# Side-chain swaps in a nanobody against a Pasteurella STAS-like protein

An arginine stood at the start of a helix, with a methionine-bearing loop on one side and serine, lysines and isoleucines farther along. This was the site on the target, a STAS-like domain-containing protein from Pasteurella, that faced the nanobody's binding loops, CDR1 to CDR3.

Target sequence: METVKILEILGDSPMARSQAKTIAKILPHQGNIQVDFKDVQIVGQGFADQLFRVFKNEHPNVNLIPINMSEDVEFMVRHVGGI

Starting nanobody: QVQLVESGGGLVQPGGSLRLSCAASGSIGYFIAMGWYRQAPGKQRELVAHILGYVIPEYADSVKGRFTISRDNAKNTVYLQMNSLKPEDTAVYYCNEEVDPSEDPDSEPEEIEDSWGQGTQVTVSS

Computed backbone of the complex, before any changes:
């Protein structure tokens, strides 16, 4: 199982769809992937939608598993329907 | 305005090494990538290496194993260590920074903005 650490790649407040596309470039296209939000304070709606809805729709055999979410991050991920 | 200040080019024998550096200032927008492109006479500018976000290196196949890109995030500076240099590496090397200039981060940008340094000549010759 692969783990992607958002803080290291994009810092504590990724906002833009284009930044989510940067993450998507390095993700496997199938299997379980942990998305680690430790110390990420907030994410934008565009970032969350691009990663958890758009990318997942493009690669239906991927299962993105967000972990270590703050309250604000979890709210946004649920808002875009990612969990 | 973005300013990219490059250094480290020069003349070197085959098998030699050079280290390029590029410091960025004045960047505005959502950061995407920073790194190096090169252009030999009569050829198109091509990617050499860049760092996606703050940590993820990406290399052209022709330089994998010989070149190493790194970033000092506190200084907004990228470095390209070029080892085992070949005559085919002769080119002008350009520092590049890519940002998403969008005011609305929820939209797809029409265009990712590229900023370029002045270029530094690397010549590999016996």
């Amino acid at each position: 199982m692969e783990t992607v650490k958002i803080l290291e790649i994009l810092g504590d407040s990724p906002m833009a769809r284009s930044q989510a596309k940067t993450i998507a470039k390095i993700l496997p296209h199938q299997g379980n992937i942990q998305v680690d939000f430790k110390d990420v304070q907030i994410v934008g709606q565009g970032f969350a939608d691009q990663l958890f809805r758009v990318f997942k729709n493009e690669h239906p055999n991927v299962n993105l598993i967000p972990i270590n979410m703050s309250e604000d991050v979890e709210f946004m991920v649920r808002h875009v329907g990612g969990i | 305005q973005v300013q990219l200040v490059e250094s480290g080019g020069g003349l070197v024998q085959p098998g030699g090494s050079l280290r390029l550096s590029c410091a960025a200032s004045g960047s505005i927008g959502y950061f995407i990538a920073m790194g190096w492109y090169r252009q030999a006479p009569g050829k198109q500018r091509e990617l050499v290496a860049h760092i996606l976000g703050y940590v993820i290196p990406e290399y052209a196949d022709s330089v994998k194993g010989r070149f190493t890109i790194s970033r000092d995030n506190a200084k907004n500076t990228v470095y390209l260590q070029m080892n085992s240099l070949k005559p085919e590496d002769t080119a002008v090397y350009y520092c590049n920074e890519e940002v998403d200039p969008s005011e609305d981060p929820d939209s797809e940008p029409e265009e990712i903005e590229d900023s370029w340094g002045q270029g530094t000549q690397v010549t590999v010759s016996s």

All structures and changes in binding described here were computed, not measured. Numbering ran sequentially along each chain rather than by antibody convention. Every swap was made in the nanobody, on the working design, meaning the best so far.

## Tyrosine in place of Glu108, proline in place of Glu110

In CDR3, Glu108 formed a salt bridge with target Lys21, while Glu110 had no lasting partner. The variant ranked level with the starting design and was not kept. Tyr108 lay against target Arg17, and Pro110 against Ser18 and Lys21, so new packing may have offset the lost charge pair.

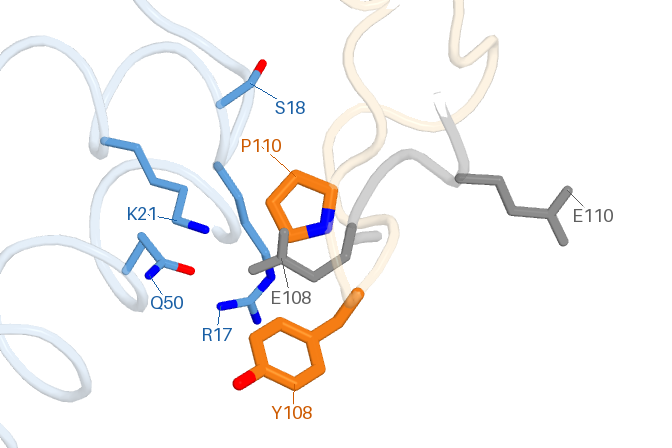
Tyrosine in place of Glu108 and proline in place of Glu110, with old side chains gray, new ones orange, and target Arg17, Ser18 and Lys21 blue. Only one of the repeated predictions is pictured each time, with dashes for its possible hydrogen bonds; the description keeps to bonds found in a majority of the models.

## Leucine in place of Tyr30, phenylalanine in place of Ile112

Tyr30 in CDR1 covered target Met15, Ala16 and Gln19, and Ile112 in CDR3 grazed Ser18. This variant ranked far lower and could not be placed reliably on the target. Leucine may have been a poor substitute for the broad ring, though the bulkier phenylalanine could also have interfered.

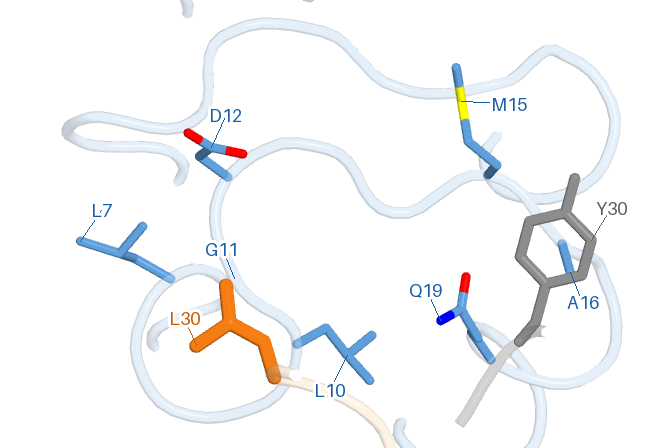
Leucine in place of Tyr30, overlaid on the earlier pose near target Met15, Ala16 and Gln19.

## Threonine in place of Ile32, valine in place of Pro105

Ile32 in CDR1 rested on target Ser18 and Gln19. Pro105 in CDR3 touched target Met15 and Ala16 and shared a backbone hydrogen bond with Arg17. The swaps were predicted to diminish binding sharply, leaving no dependable geometry. Threonine's polarity or the loss of proline's rigidity could have been responsible.

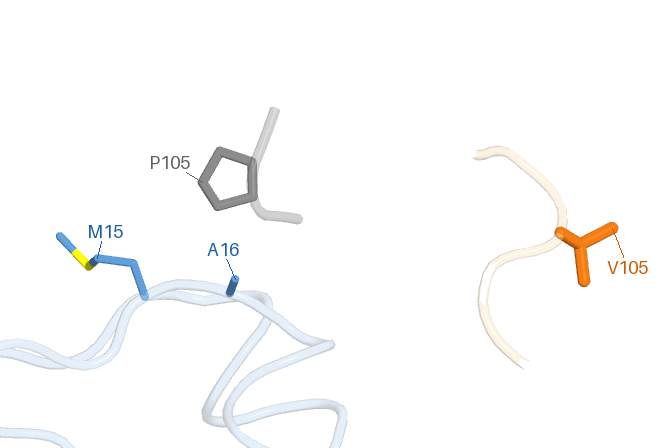
Valine in place of Pro105, overlaid on the earlier pose beside target Met15 and Ala16.

## Serine in place of Leu52, histidine in place of Tyr54

In CDR2, Leu52 brushed target Thr22 and Lys25, while Tyr54 packed against Ile9 and Leu10 and bonded to Ile9 backbone to backbone. The variant underperformed badly in silico, and its placement was uncertain. Both swaps removed nonpolar surface, which this hydrophobic patch plausibly favored.

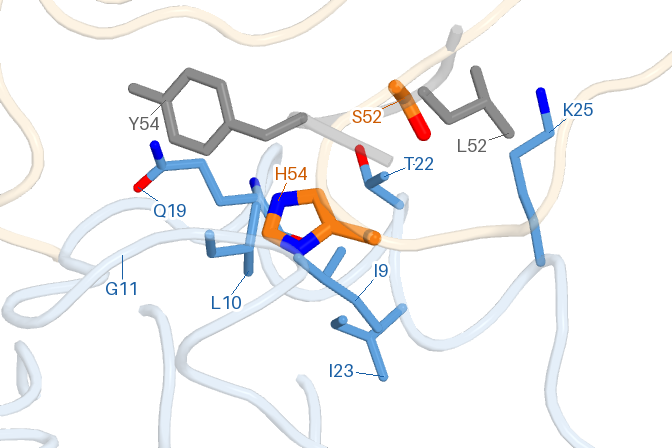
Serine in place of Leu52 and histidine in place of Tyr54, overlaid on the earlier pose near target Ile9, Leu10, Thr22 and Lys25.

## Tyrosine in place of Leu52, asparagine in place of Asp106

Leu52 lay at the edge of target Thr22 and Lys25, and Asp106 in CDR3 hydrogen-bonded to Arg17 and Gly46. Predicted binding hardly changed, and the working design stood. Tyr52 leaned on target Lys25, binder Tyr54 reached target Gly11, and Asn106 preserved the aspartate's contacts, suggesting that these did not require a charge.

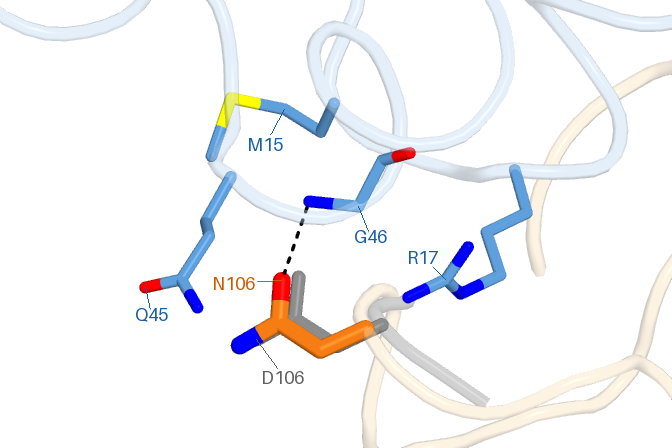
Asparagine in place of Asp106, beside target Arg17, Gln45 and Gly46.

## Valine in place of Phe31, aspartate in place of Glu108

Phe31 in CDR1 skimmed target Gln19, and Glu108 paired with target Lys21. By the score, the variant was far inferior, with no trustworthy arrangement to inspect. The shorter aspartate may have missed the lysine, or valine, which branches close to the backbone, may have disturbed CDR1.

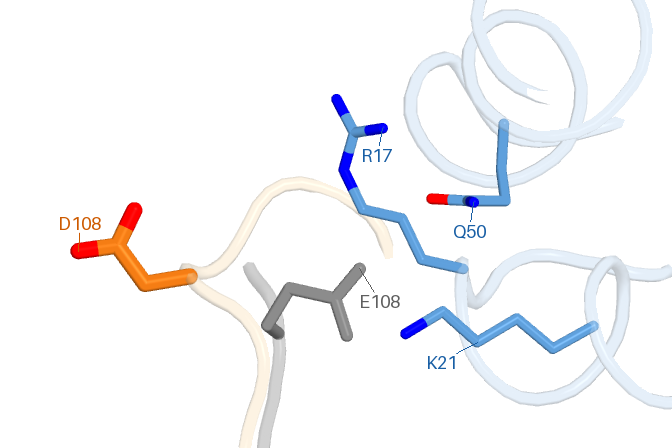
Aspartate in place of Glu108, overlaid on the earlier pose near target Arg17, Lys21 and Gln50.

## Valine in place of Pro101, tyrosine in place of Glu108

Pro101 in CDR3 had no regular target contact, whereas Glu108 held the bridge to target Lys21. This pair was predicted to boost binding and became the working design.

Tyr108 lay along target Arg17 and hydrogen-bonded to it and Gln50, while binder Glu110 took over the Lys21 bridge. Val101 stayed clear of the target, and binder Pro105 slipped off target Met15. An aromatic ring suits arginine's flat, charged tip, and here the salt bridge survived, an option the earlier Pro110 had removed. That may explain the gain, although Val101 could also have reshaped the loop.

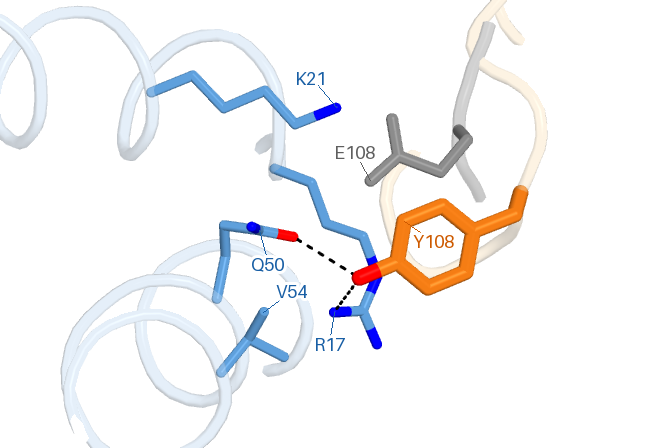
Tyrosine in place of Glu108, among target Arg17, Lys21 and Gln50.

## Arginine in place of Glu58, lysine in place of Tyr108

Glu58 in CDR2 just reached target Lys25, and Tyr108 engaged target Arg17 and Gln50. The swaps were predicted to destabilize the complex. Arg58 remained marginal, while Lys108 lost the hydrogen bonds and brought positive charge close to target Arg17 and Arg53, probably causing repulsion.

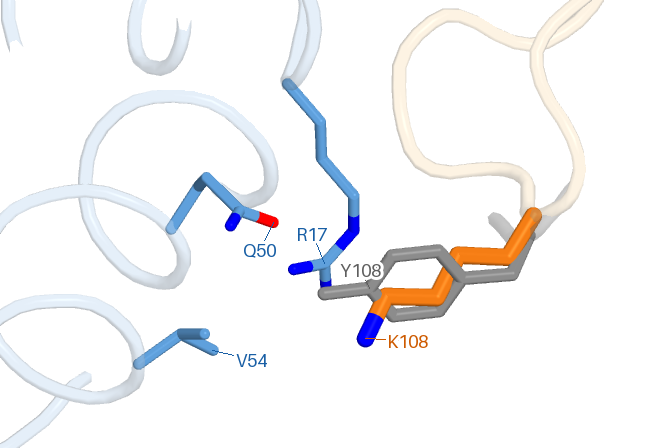
Lysine in place of Tyr108, near target Arg17 and Gln50.

## Tryptophan in place of Tyr54, valine in place of Ser107

Tyr54 sat on target Ile9 and Leu10, and Ser107 in CDR3 grazed Arg17. The variant ranked lower than the working design. Trp54 kept the packing and backbone bond, and Val107 remained peripheral, so the contacts did not explain the drop.

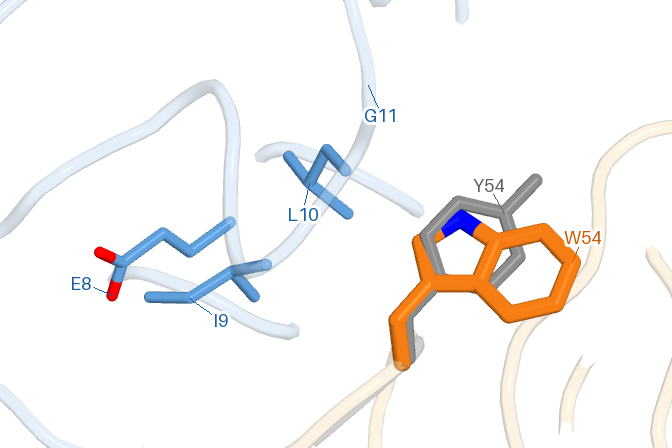
Tryptophan in place of Tyr54, beside target Ile9, Leu10 and Gly11.

## Alanine in place of Pro57, glutamate in place of Asp100

Pro57 in CDR2 lacked a consistent partner, while Asp100 in CDR3 hydrogen-bonded to target Ser18. The result was a near tie in silico, and neither swap was retained. Glu100 added contacts with target Ala16 and the Ser18 backbone, but binder Asp106 lost its bond to Arg17 and its packing against Gly46, perhaps cancelling the benefit.

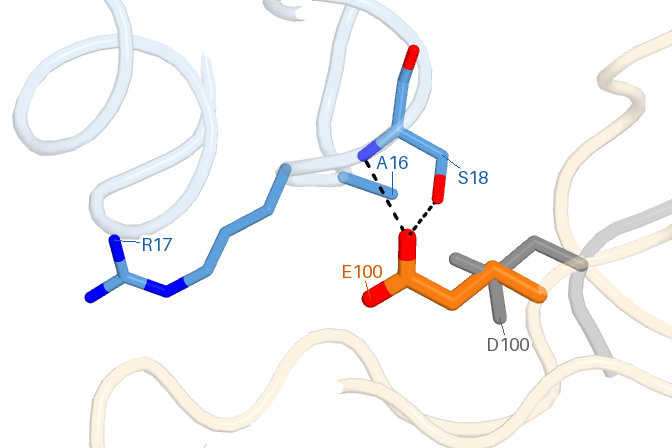
Glutamate in place of Asp100, beside target Ala16, Arg17 and Ser18.

## Isoleucine in place of Phe31, proline in place of Leu52

Phe31 made only glancing contact with target Gln19, as did Leu52 with Thr22 and Lys25. Predicted binding fell steeply, and no credible placement emerged. Since proline restricts the backbone and isoleucine crowds it, distorted loops seemed a likelier cause than lost contacts.

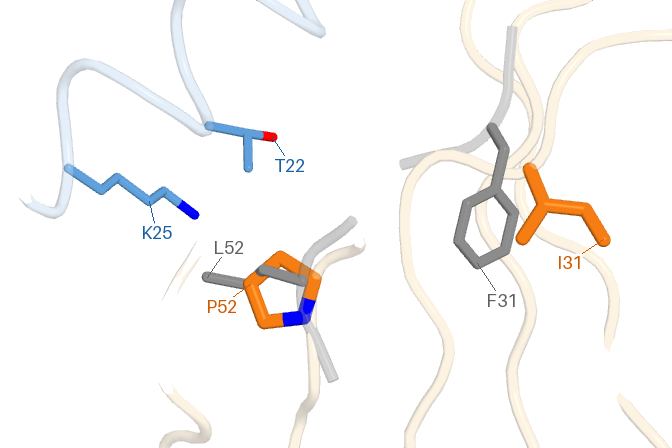
Isoleucine in place of Phe31 and proline in place of Leu52, overlaid on the earlier pose with target Thr22 and Lys25.

## Asparagine in place of Phe31, glutamate in place of Tyr108

Phe31 bordered target Gln19, and Tyr108 bonded to target Arg17 and Gln50. The variant ranked about equal, leaving the working design unchanged. Asn31 stayed marginal, while Glu108 packed against Arg17 and again paired with target Lys21. Glutamate apparently suited this basic patch too, a caution against crediting tyrosine alone for the earlier gain.

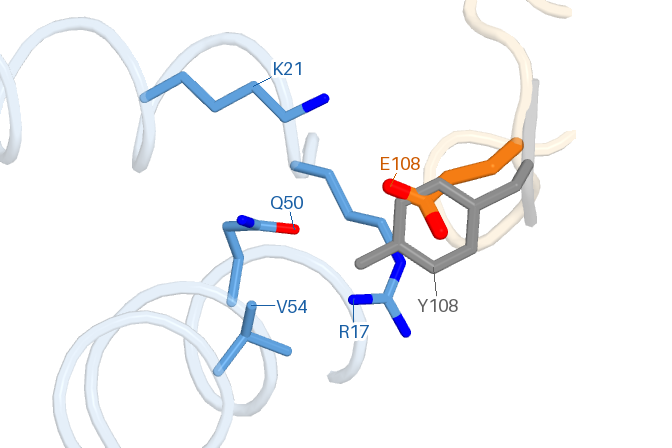
Glutamate in place of Tyr108, among target Arg17, Lys21 and Gln50.

## Asparagine in place of Leu52, serine in place of Asp100

Leu52 lightly met target Thr22 and Lys25, and Asp100 bonded to Ser18. These swaps were predicted to destabilize the complex severely, and its geometry was unresolved. Serine may have lacked the reach for that bond, or position 52 may have tolerated small polar residues poorly.

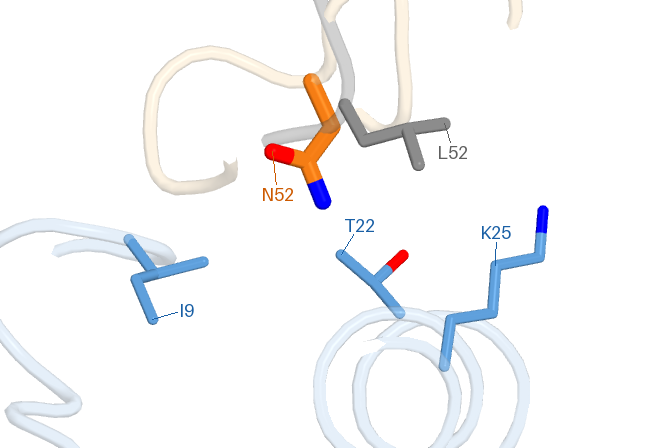
Asparagine in place of Leu52, overlaid on the earlier pose near target Ile9, Thr22 and Lys25.

## Methionine in place of Leu52, leucine in place of Glu58

Both original residues skirted target Lys25, and Leu52 also brushed Thr22. The variant underperformed in silico. Met52 only grazed target Thr22, Lys25 and Ile26, and Leu58 found no stable partner. Removing an acid near the lysine possibly cost some attraction, but such faint contacts settled little.

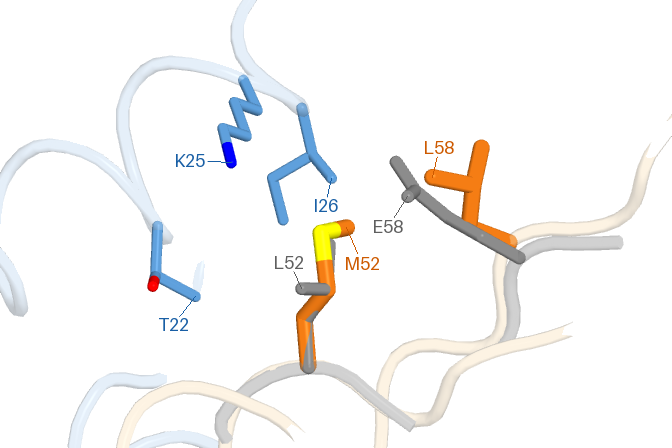
Methionine in place of Leu52 and leucine in place of Glu58, with target Thr22, Lys25 and Ile26.

## Isoleucine in place of Leu52, leucine in place of Tyr108

Leu52 sat loosely by target Thr22 and Lys25, while Tyr108 hydrogen-bonded to Arg17 and Gln50. The pair proved inferior by the score. Ile52 packed against target Thr22, and binder Phe31 and Ile32 gained contacts along the same helix. Leu108 still touched Arg17 but offered no polar group, a loss that may have outweighed those additions.

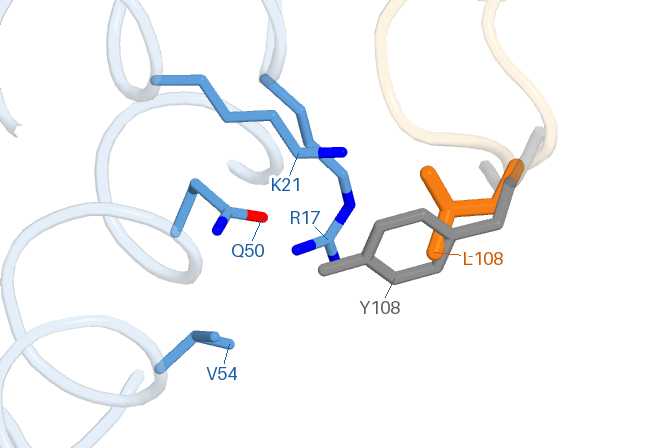
Leucine in place of Tyr108, among target Arg17, Lys21 and Gln50.

## Isoleucine in place of Val55, valine in place of Pro109

Val55 in CDR2 rested on target Glu8 and Ile9, and Pro109 in CDR3 had no persistent contact. The variant outperformed the working design in silico, and both swaps were kept. Ile55 retained the same partners, and Val109 remained unengaged. Elsewhere, the binder's Phe31 backbone bonded to target Gln19, Ile32 packed against that glutamine, and Pro105 regained target Met15. Fuller packing by isoleucine or a more flexible CDR3 could have helped, but the effects were not separated.

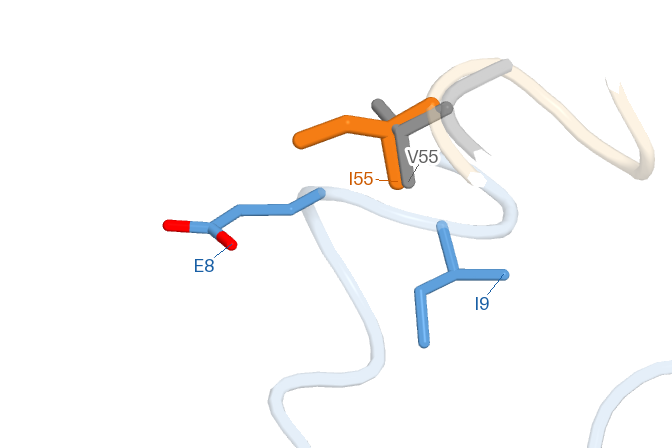
Isoleucine in place of Val55, beside target Glu8 and Ile9.

## What the target wanted from a binder

The best design overall carried Ile55, Val101, Tyr108 and Val109. It ranked far higher than the start, although its predicted interface was only moderately certain.

Final nanobody: QVQLVESGGGLVQPGGSLRLSCAASGSIGYFIAMGWYRQAPGKQRELVAHILGYIIPEYADSVKGRFTISRDNAKNTVYLQMNSLKPEDTAVYYCNEEVDVSEDPDSYVEEIEDSWGQGTQVTVSS

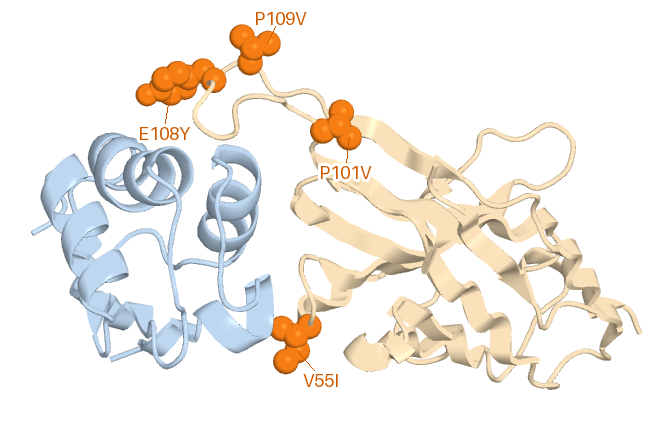
The whole final complex, with the target pale blue, the binder pale orange and side chains that differ from the start as orange spheres.

Around target Arg17, the predictions favored a polar CDR3. Binder Tyr108 finally hydrogen-bonded to target Arg17, Asp49 and Arg53, though glutamate also appeared workable there. Binder Pro105 and Asp106 held Arg17 through backbone bonds, with asparagine tolerated at 106. An acid at binder position 100 suited target Ser18, while Glu110 and Glu58 paired with target Lys21 and Lys25, respectively.

Elsewhere, the predictions favored aromatic and nonpolar side chains: binder Tyr30 and Ile32 over the target stretch from Met15 to Gln19, and binder Tyr54, Ile55 and Ile56 around target Ile9.

They disfavored variants with lysine, leucine or aspartate at binder position 108, histidine or tryptophan at 54, valine or isoleucine at 31, or no acid at 58. At 52, only a tyrosine variant matched leucine. Because the swaps came in pairs, each of these preferences remained an inference.